# An antibody Fv against a HigA antidote protein

The chemical problem at this site was how to grip a surface of mixed charge with little exposed hydrocarbon. Two lysines and a glutamate projected from a short helix, with an isoleucine beside them and a glycine-containing loop just before. The target was a HigA-family addiction module antidote protein from Prevotellaceae.

Target sequence: MAVHPGMMIKPELDERGISQKEFAKILGTQPSHLSEVLNGKRALTTELAVKIENAIGLPAKILLSAQTQYELESTVEDNQHETVALTIPVRDRNLLQELVRKFGWACVF

Starting Fv: VH: EVQLVESGGGLIQPGGSLRLSCVVSGFTTSVIIISWIRQAPGKGLEWVSVIYNNVNMYYADSVKGRFTISRDSSQNTLYLQMNSLRAEDTAVYYCARILSKKYAWGQGTLVTVSS VL: DIQMTQSPSPLSASVGDRVTITCQASQDIDDDLNWYQQKPGKAPKLLIHDVTNAAAGVPSRFSGSGSGTDFTFTISSLQPEDIATYYCQQDYTNIQTFGGGTKVEIK

Predicted complex (target, then binder):
Amino acid sequence: MAVHPGMMIKPELDERGISQKEFAKILGTQPSHLSEVLNGKRALTTELAVKIENAIGLPAKILLSAQTQYELESTVEDNQHETVALTIPVRDRNLLQELVRKFGWACVF
Amino acid sequence: EVQLVESGGGLIQPGGSLRLSCVVSGFTTSVIIISWIRQAPGKGLEWVSVIYNNVNMYYADSVKGRFTISRDSSQNTLYLQMNSLRAEDTAVYYCARILSKKYAWGQGTLVTVSS
Amino acid sequence: DIQMTQSPSPLSASVGDRVTITCQASQDIDDDLNWYQQKPGKAPKLLIHDVTNAAAGVPSRFSGSGSGTDFTFTISSLQPEDIATYYCQQDYTNIQTFGGGTKVEIK
């Protein structure tokens, strides 16, 4: 089951008592635009992910990875693919980064 | 829960300056939006200023160029620097969180501008 | 700046009366309209947010309706504790404009 970025952001806003309207103004974006991103109807951009990190501390890399994984699972839904989690030693990180770059895989380091 | 406490009001002559403070507890000011709102004696509420972030500050036309909103996130404090004060600036000044489901208002601080 | 015009002001009514206060915005503000109650010597209290949504703990006799430029706040049956001044406030733009207020008194 894919988790879109809104599923990570909304609980943080609720915990802090911040409305989506208030958050949109802090981010400098339209409330409708933010609502669509939080509900998975619009892609989270890198720019917006950085603004969210600066505002509430959720790492932009984690948010963007969630967005990418959500898009991948939505695209392959008809093929019923399974997801396999891998643990990779730290010394192999450069190799993993090269594979992600070359093949466009969604990864969280 | 967010709590707001204003201070810095007092009696000042026209043309003078005052700085109001709003101490915020429960959150850092970088996470929530706080506005300054004033109420002249026997009159209605008037929005004065808001700070959304380091580049987006807004002011009522009646105070533009004279008032400056700012914050010190290390002390969870917002400020309203009021310069070139006029008699019509006489009011109780509130800091308030008014864009949130969890609204909060301070108790207010009185500014009197009189000869 | 957006101008917010409230009417009537002031308003006198009897206990049990239906009270209606209107608020008109100088431009379309969608549903970004809130209603506040202020009793003498107290800070304002939020009653209704985003036109129709009651804030926590607000009695059901308070309600709101409207959209765009024309908004209405209603007290279905006025109670003695409802003596106060009521304000509309817009937050559609980056500024936050209040209406002039409606003082509600008991006859």

All structures and outcomes here were predicted by models, and none was checked by experiment. H: and L: mark the binder's heavy and light chains, each numbered sequentially, and unprefixed residues belong to the target.

At the start, L:Asp32, L:Asp50 and L:Asp91 formed salt bridges with Lys21, while H:Arg97 paired with Glu22. Each step mutated the running best.

## Around Lys25

Step 1 changed H:tyrosine 52 to tryptophan and H:serine 100 to arginine. The tyrosine had rested against Lys25, and the serine had hydrogen-bonded to the Gly17 backbone. The pair weakened predicted affinity. No reliable pose emerged, perhaps because the larger side chains crowded the interface.

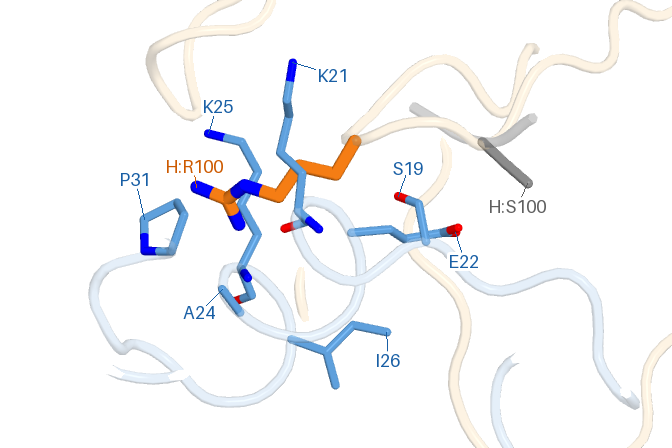
H:serine 100 to arginine, overlaid on the earlier pose near Ser19, Lys21 and Glu22, with the old side chain gray, the new one orange and the target blue. Dashes in these pictures mark polar contacts in a single prediction; the description keeps to bonds found in a majority of the models.

Step 2 changed H:tyrosine 52 to isoleucine, again beside Lys25, and L:glutamine 96 to phenylalanine, where there had been no steady contact. This binder was predicted to engage the target more tightly than the running best, and replaced it. Both new side chains lay against Lys25, and L:Asn94 gained a hydrogen bond to it. H:Asn53 settled against Ile26, while H:Lys102 left Gly17. A lysine's stem is hydrocarbon, so nonpolar neighbors plausibly suited it, though neither mutation was isolated.

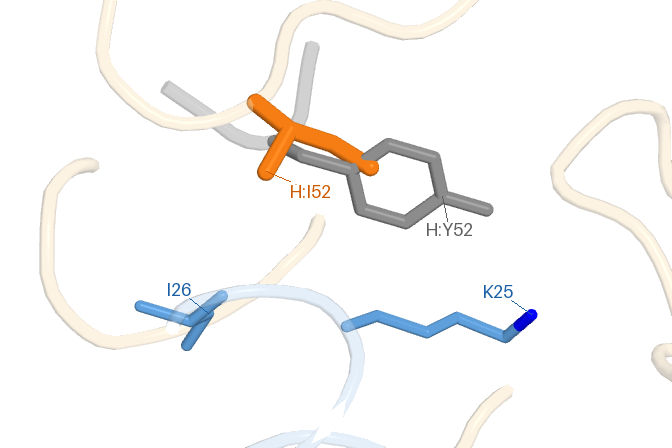
H:tyrosine 52 to isoleucine, with Lys25 and Ile26.

Step 3 changed L:aspartate 91 to tyrosine and L:phenylalanine 96 to glutamate. The aspartate had paired with Lys21 and bonded to Lys25 through its own backbone, and the ring had lain along Lys25. The predicted result was a large loss. The complex could not be placed with confidence; an acid near Lys25 apparently did not make up for the lost salt bridge and ring.

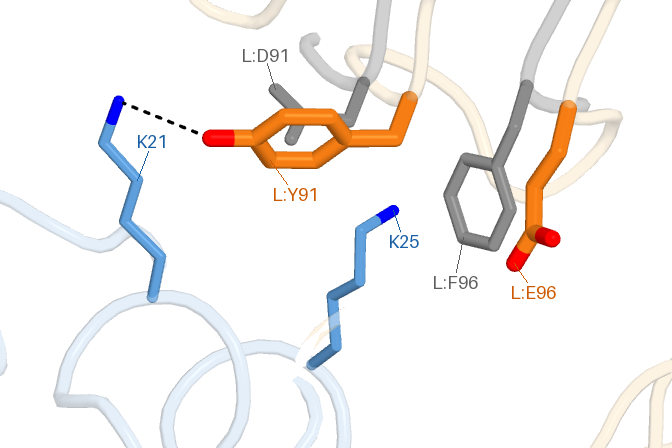
L:aspartate 91 to tyrosine and L:phenylalanine 96 to glutamate, with Lys21 and Lys25.

## The Gly17 loop and Glu22

Step 4 changed H:threonine 28 to aspartate, H:isoleucine 32 to valine and H:lysine 102 to tyrosine. Only the isoleucine had a steady contact, with Glu22. Following these mutations, the binder was predicted to bind more strongly and became the running best. H:Tyr102 spread across Gly17, Ile18 and Ser19, H:Val32 still met Glu22, and H:Asp28 made no lasting contact. The L:Tyr92 backbone gained a bond to Lys25, while H:Asn53 lost its packing against Ile26. Glycine leaves room for a flat ring, making the tyrosine a likely but unproven contributor.

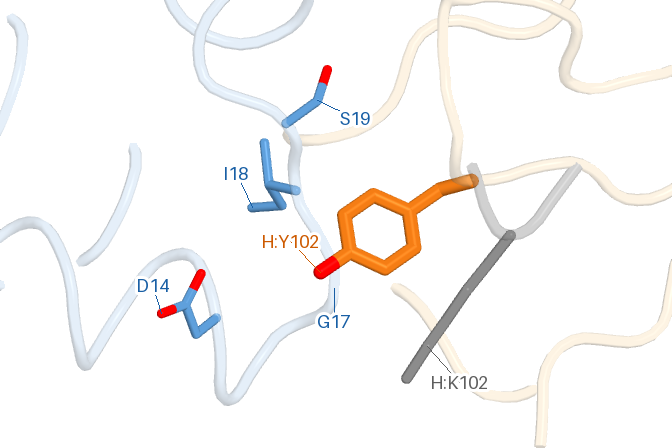
H:lysine 102 to tyrosine, with Gly17, Ile18 and Ser19.

Step 5 changed H:leucine 99 to tyrosine, H:tyrosine 102 to asparagine and L:tyrosine 92 to glutamine. The old residues had respectively touched Glu22 and Lys25, covered the Gly17 loop, and made a backbone bond to Lys25. This binder underperformed the running best by a wide predicted margin. H:Tyr99 additionally reached Lys21, but L:Asp91 stopped nestling against that lysine. H:Asn102 hydrogen-bonded to the Gly17 backbone without covering its neighbors, and L:Gln92 only grazed Lys25. The new contacts seemed a poor trade for the old.

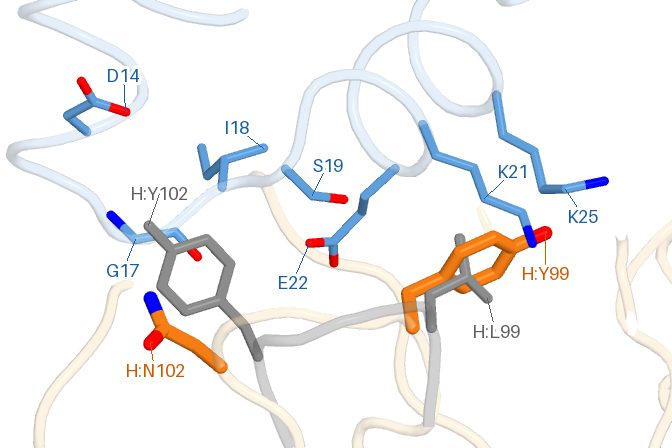
H:leucine 99 to tyrosine and H:tyrosine 102 to asparagine, with the Gly17 loop, Lys21, Glu22 and Lys25.

Step 6 changed H:arginine 97 to methionine, L:aspartate 91 to glycine and L:tyrosine 92 to arginine. The arginine had held Glu22 and the Gly17 backbone, the aspartate both lysines, and the tyrosine Lys25. Predicted affinity weakened sharply. No dependable pose remained, probably because salt bridges were removed on both chains.

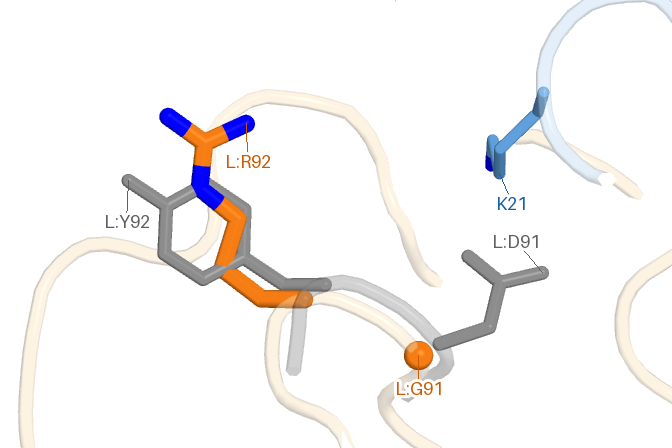
L:aspartate 91 to glycine and L:tyrosine 92 to arginine, overlaid on the earlier pose with Lys21.

## The helix face

Step 7 changed H:isoleucine 33 to leucine and L:tyrosine 92 to arginine. The isoleucine had touched Glu22, Lys25 and Ile26, with a backbone bond to Glu22, and the tyrosine's backbone had bonded to Lys25. The variant was modelled as engaging less tightly than the running best. Leucine kept the other contacts but missed Ile26, and the arginine hardly reached Lys25. Branching pattern may have mattered, as may a positive charge near the lysines.

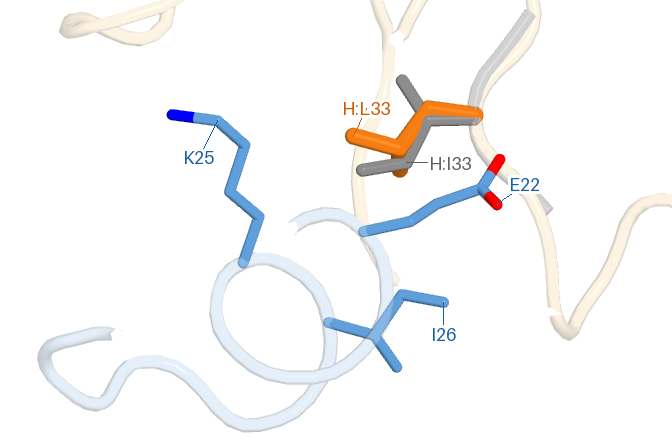
H:isoleucine 33 to leucine, with Glu22, Lys25 and Ile26.

Step 8 changed H:isoleucine 33 to alanine, H:leucine 99 to glycine and H:tyrosine 102 to glutamine. The first two had lain against the helix and the third across the Gly17 loop. The computed verdict was a large loss. The pose became uncertain, presumably because so much nonpolar surface disappeared at once.

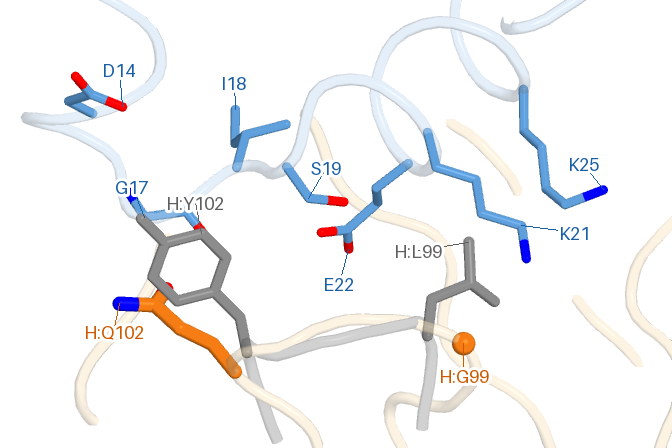
H:tyrosine 102 to glutamine and H:leucine 99 to glycine, with the Gly17 loop, Glu22 and Lys25.

Step 9 changed H:arginine 97 to leucine and L:tyrosine 92 to aspartate, residues that had bonded to Glu22 and Gly17, and to Lys25, respectively. Afterwards the binder was expected to bind much more weakly. The model found no convincing arrangement. Leucine could supply neither arginine's charge nor its hydrogen bond, and another acid near the lysines apparently did not compensate.

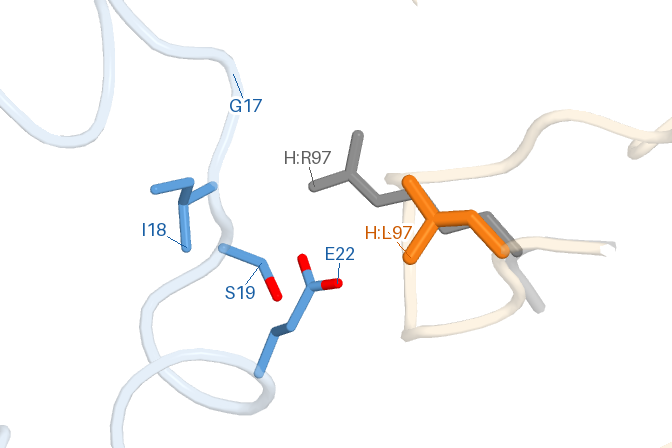
H:arginine 97 to leucine, overlaid on the earlier pose with Gly17 and Glu22.

Step 10 changed H:isoleucine 52 to leucine, H:arginine 97 to alanine and L:aspartate 91 to tyrosine. The isoleucine had by then only brushed Lys25 and Ile26, while the others paired with Glu22 and Lys21. This binder fell far below the running best in predicted binding. Its placement was unresolved, and losing the same salt bridges as in step 6 seemed the likeliest cause.

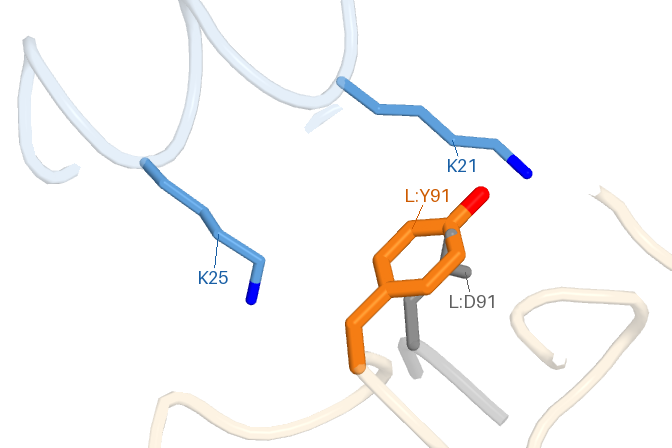
L:aspartate 91 to tyrosine, with Lys21 and Lys25.

Step 11 changed H:isoleucine 33 to lysine and L:tyrosine 92 to tryptophan. The isoleucine had spanned Glu22, Lys25 and Ile26, and the tyrosine's backbone had held Lys25. The mutations greatly weakened predicted affinity. No trustworthy pose resulted. Although Glu22 was close, a charge may have been unwelcome beside Ile26 and Lys25.

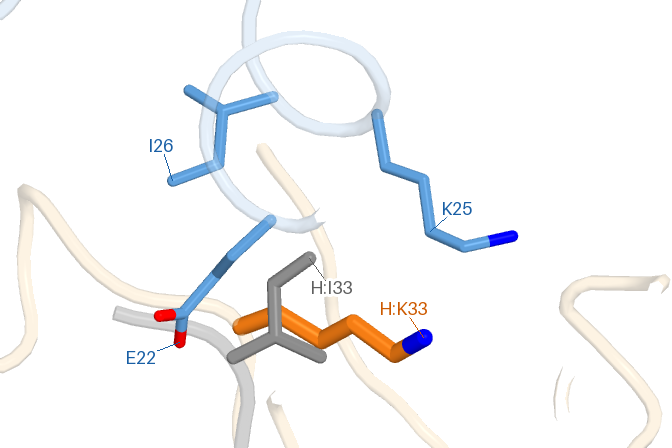
H:isoleucine 33 to lysine, overlaid on the earlier pose with Glu22, Lys25 and Ile26.

Step 12 changed H:leucine 99 to glycine and H:tyrosine 102 to leucine, which had covered Glu22 and Lys25, and the Gly17 loop, respectively. The variant was predicted to engage far less tightly than the running best. The glycine made no steady contact and the new leucine reached only Gly17, suggesting that both patches were left underfilled.

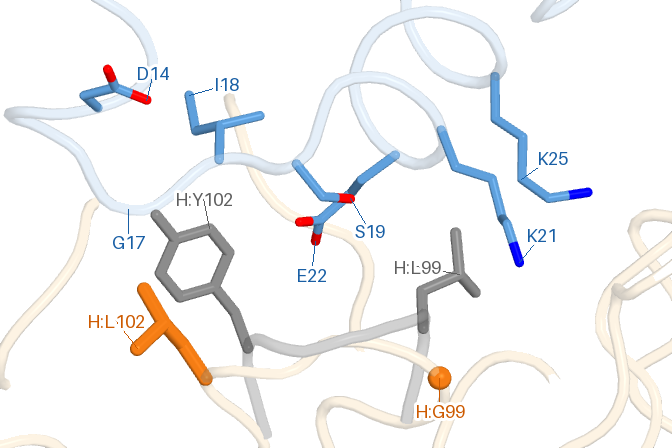
H:tyrosine 102 to leucine and H:leucine 99 to glycine, with the Gly17 loop, Glu22 and Lys25.

Step 13 changed H:isoleucine 33 to lysine, again on the helix face, and L:threonine 93 to glutamine, where the backbone had bonded to Lys25. The prediction was a heavy loss. The pose was again indeterminate, casting suspicion on the lysine shared with step 11.

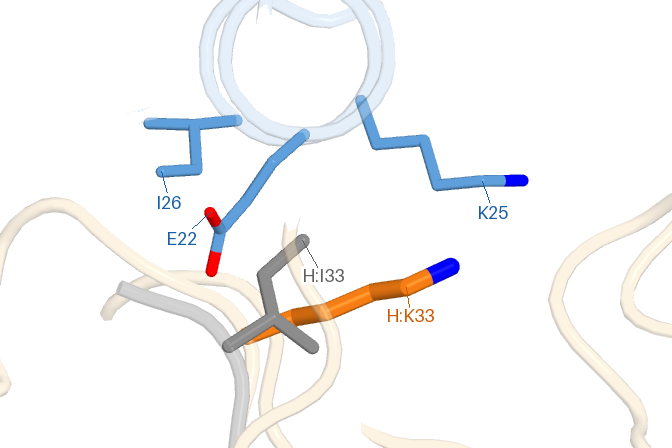
H:isoleucine 33 to lysine, superposed on the earlier pose beside Glu22, Lys25 and Ile26.

## The rim and nearby positions

Step 14 changed H:tyrosine 102 to leucine over the Gly17 loop, and L:valine 51 to alanine, at a position without steady contact. Following this, the modelled binder bound more weakly. The leucine met only Gly17, and the alanine stayed clear of the target. The H:Leu99 backbone gained a bond to Ser19, while L:Tyr92 lost its bond to Lys25. The smaller drop than in step 12 suggested that keeping H:Leu99 mattered.

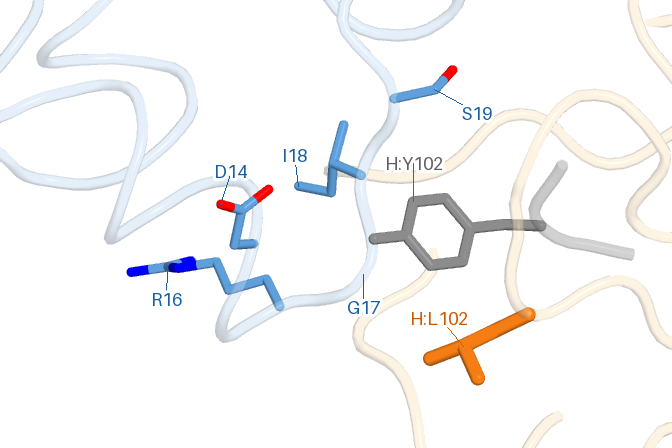
H:tyrosine 102 to leucine, with Gly17, Ile18 and Ser19.

Step 15 changed H:tyrosine 102 to isoleucine and L:aspartate 32 to alanine. The ring had covered the Gly17 loop, and the acid had paired with Lys21. This binder was predicted to underperform the running best. Isoleucine reached only Gly17, alanine scarcely met Lys21, and L:Tyr92 again released Lys25. Reduced loop coverage and the missing salt bridge could both have contributed.

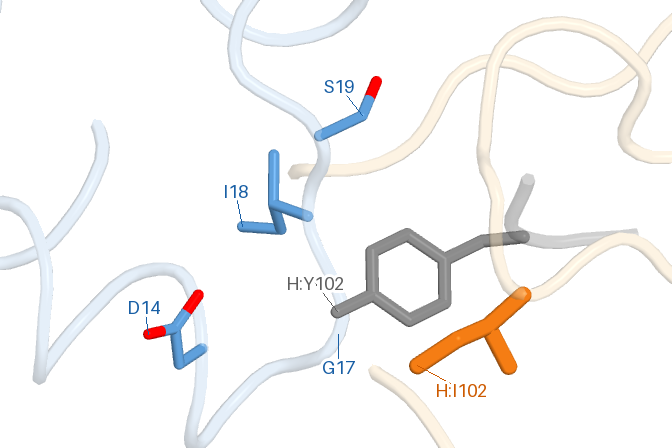
H:tyrosine 102 to isoleucine, with Gly17, Ile18 and Ser19.

Step 16 changed H:threonine 29 to valine and H:isoleucine 34 to methionine, neither in steady contact with the target. The pair improved predicted affinity and was carried forward. Neither new residue engaged the target, and L:Asp91 lost its packing against Lys21 while keeping the salt bridge. The contacts did not explain the gain; better support for the first heavy-chain binding loop was one possibility.

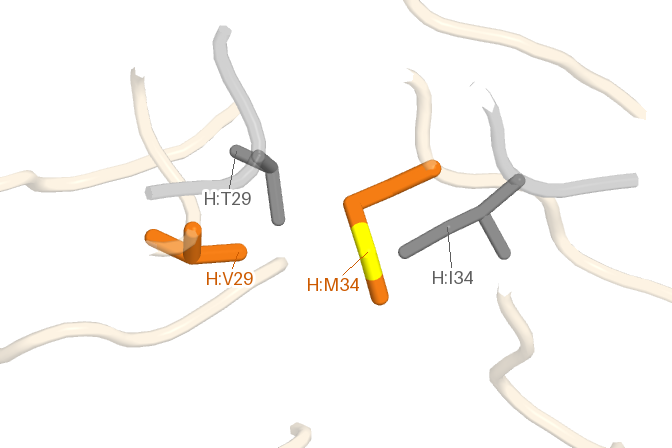
H:threonine 29 to valine and H:isoleucine 34 to methionine, with no target residue near enough to draw.

Step 17 changed H:isoleucine 52 to threonine and L:asparagine 94 to methionine. The isoleucine had skimmed Lys25 and Ile26, and the asparagine had hydrogen-bonded to Lys25. The variant was predicted to engage much less tightly than the running best. Threonine made no steady contact, and methionine merely leaned on Lys25. H:Asn53 lost its bond to the Ile26 backbone, and L:Thr93 its bond to Lys25. The lysine's tip probably needed polar partners.

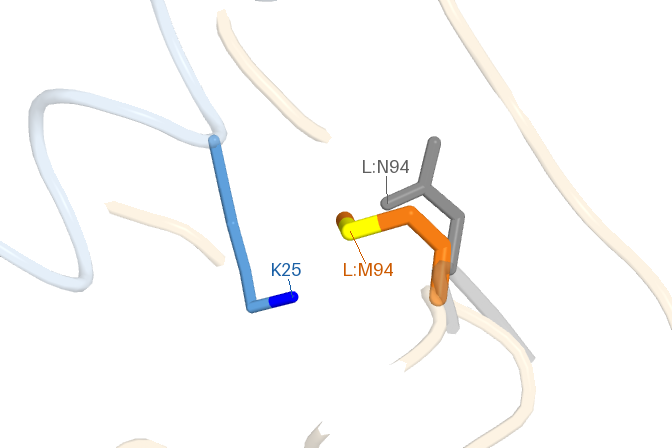
L:asparagine 94 to methionine, with Lys25.

## The whole interface

The best design combined the mutations of steps 2, 4 and 16. It had a confidently modelled interface and was predicted to bind far better than the start.

Final Fv: VH: EVQLVESGGGLIQPGGSLRLSCVVSGFDVSVVIMSWIRQAPGKGLEWVSVIINNVNMYYADSVKGRFTISRDSSQNTLYLQMNSLRAEDTAVYYCARILSKYYAWGQGTLVTVSS VL: DIQMTQSPSPLSASVGDRVTITCQASQDIDDDLNWYQQKPGKAPKLLIHDVTNAAAGVPSRFSGSGSGTDFTFTISSLQPEDIATYYCQQDYTNIFTFGGGTKVEIK

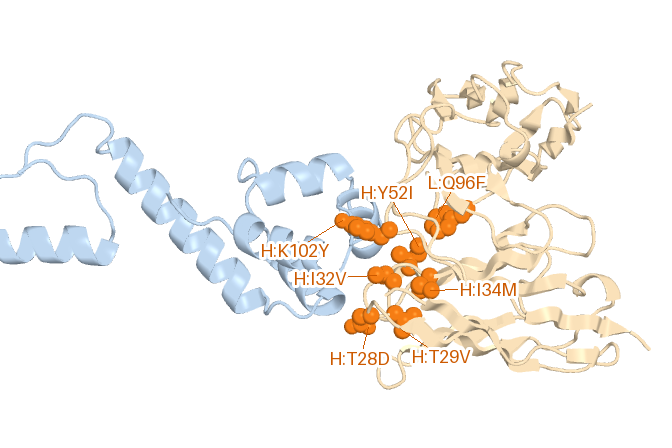
The final complex, with the target pale blue, the binder pale orange and side chains that differ from the start as orange spheres.

Because mutations always came in groups, the preferences at single positions remained inferences. The predictions favored complementary charges: aspartates at L:32, L:50 and L:91 around Lys21, and H:Arg97 holding Glu22 and the Gly17 backbone. Lys25 was best served by nonpolar neighbors, H:Ile33, H:Leu99 and L:Phe96, together with hydrogen bonds from L:Asn94 and the backbone of L:91 to L:93. Ile26 was met by H:Ile33 and, at its backbone, by H:Asn53. The Gly17 loop favored a broad ring at H:102, where leucine, isoleucine and asparagine covered less. The predictions argued against removing the salt bridges, charging H:33, shrinking H:33 or H:99, and taking polar partners from Lys25.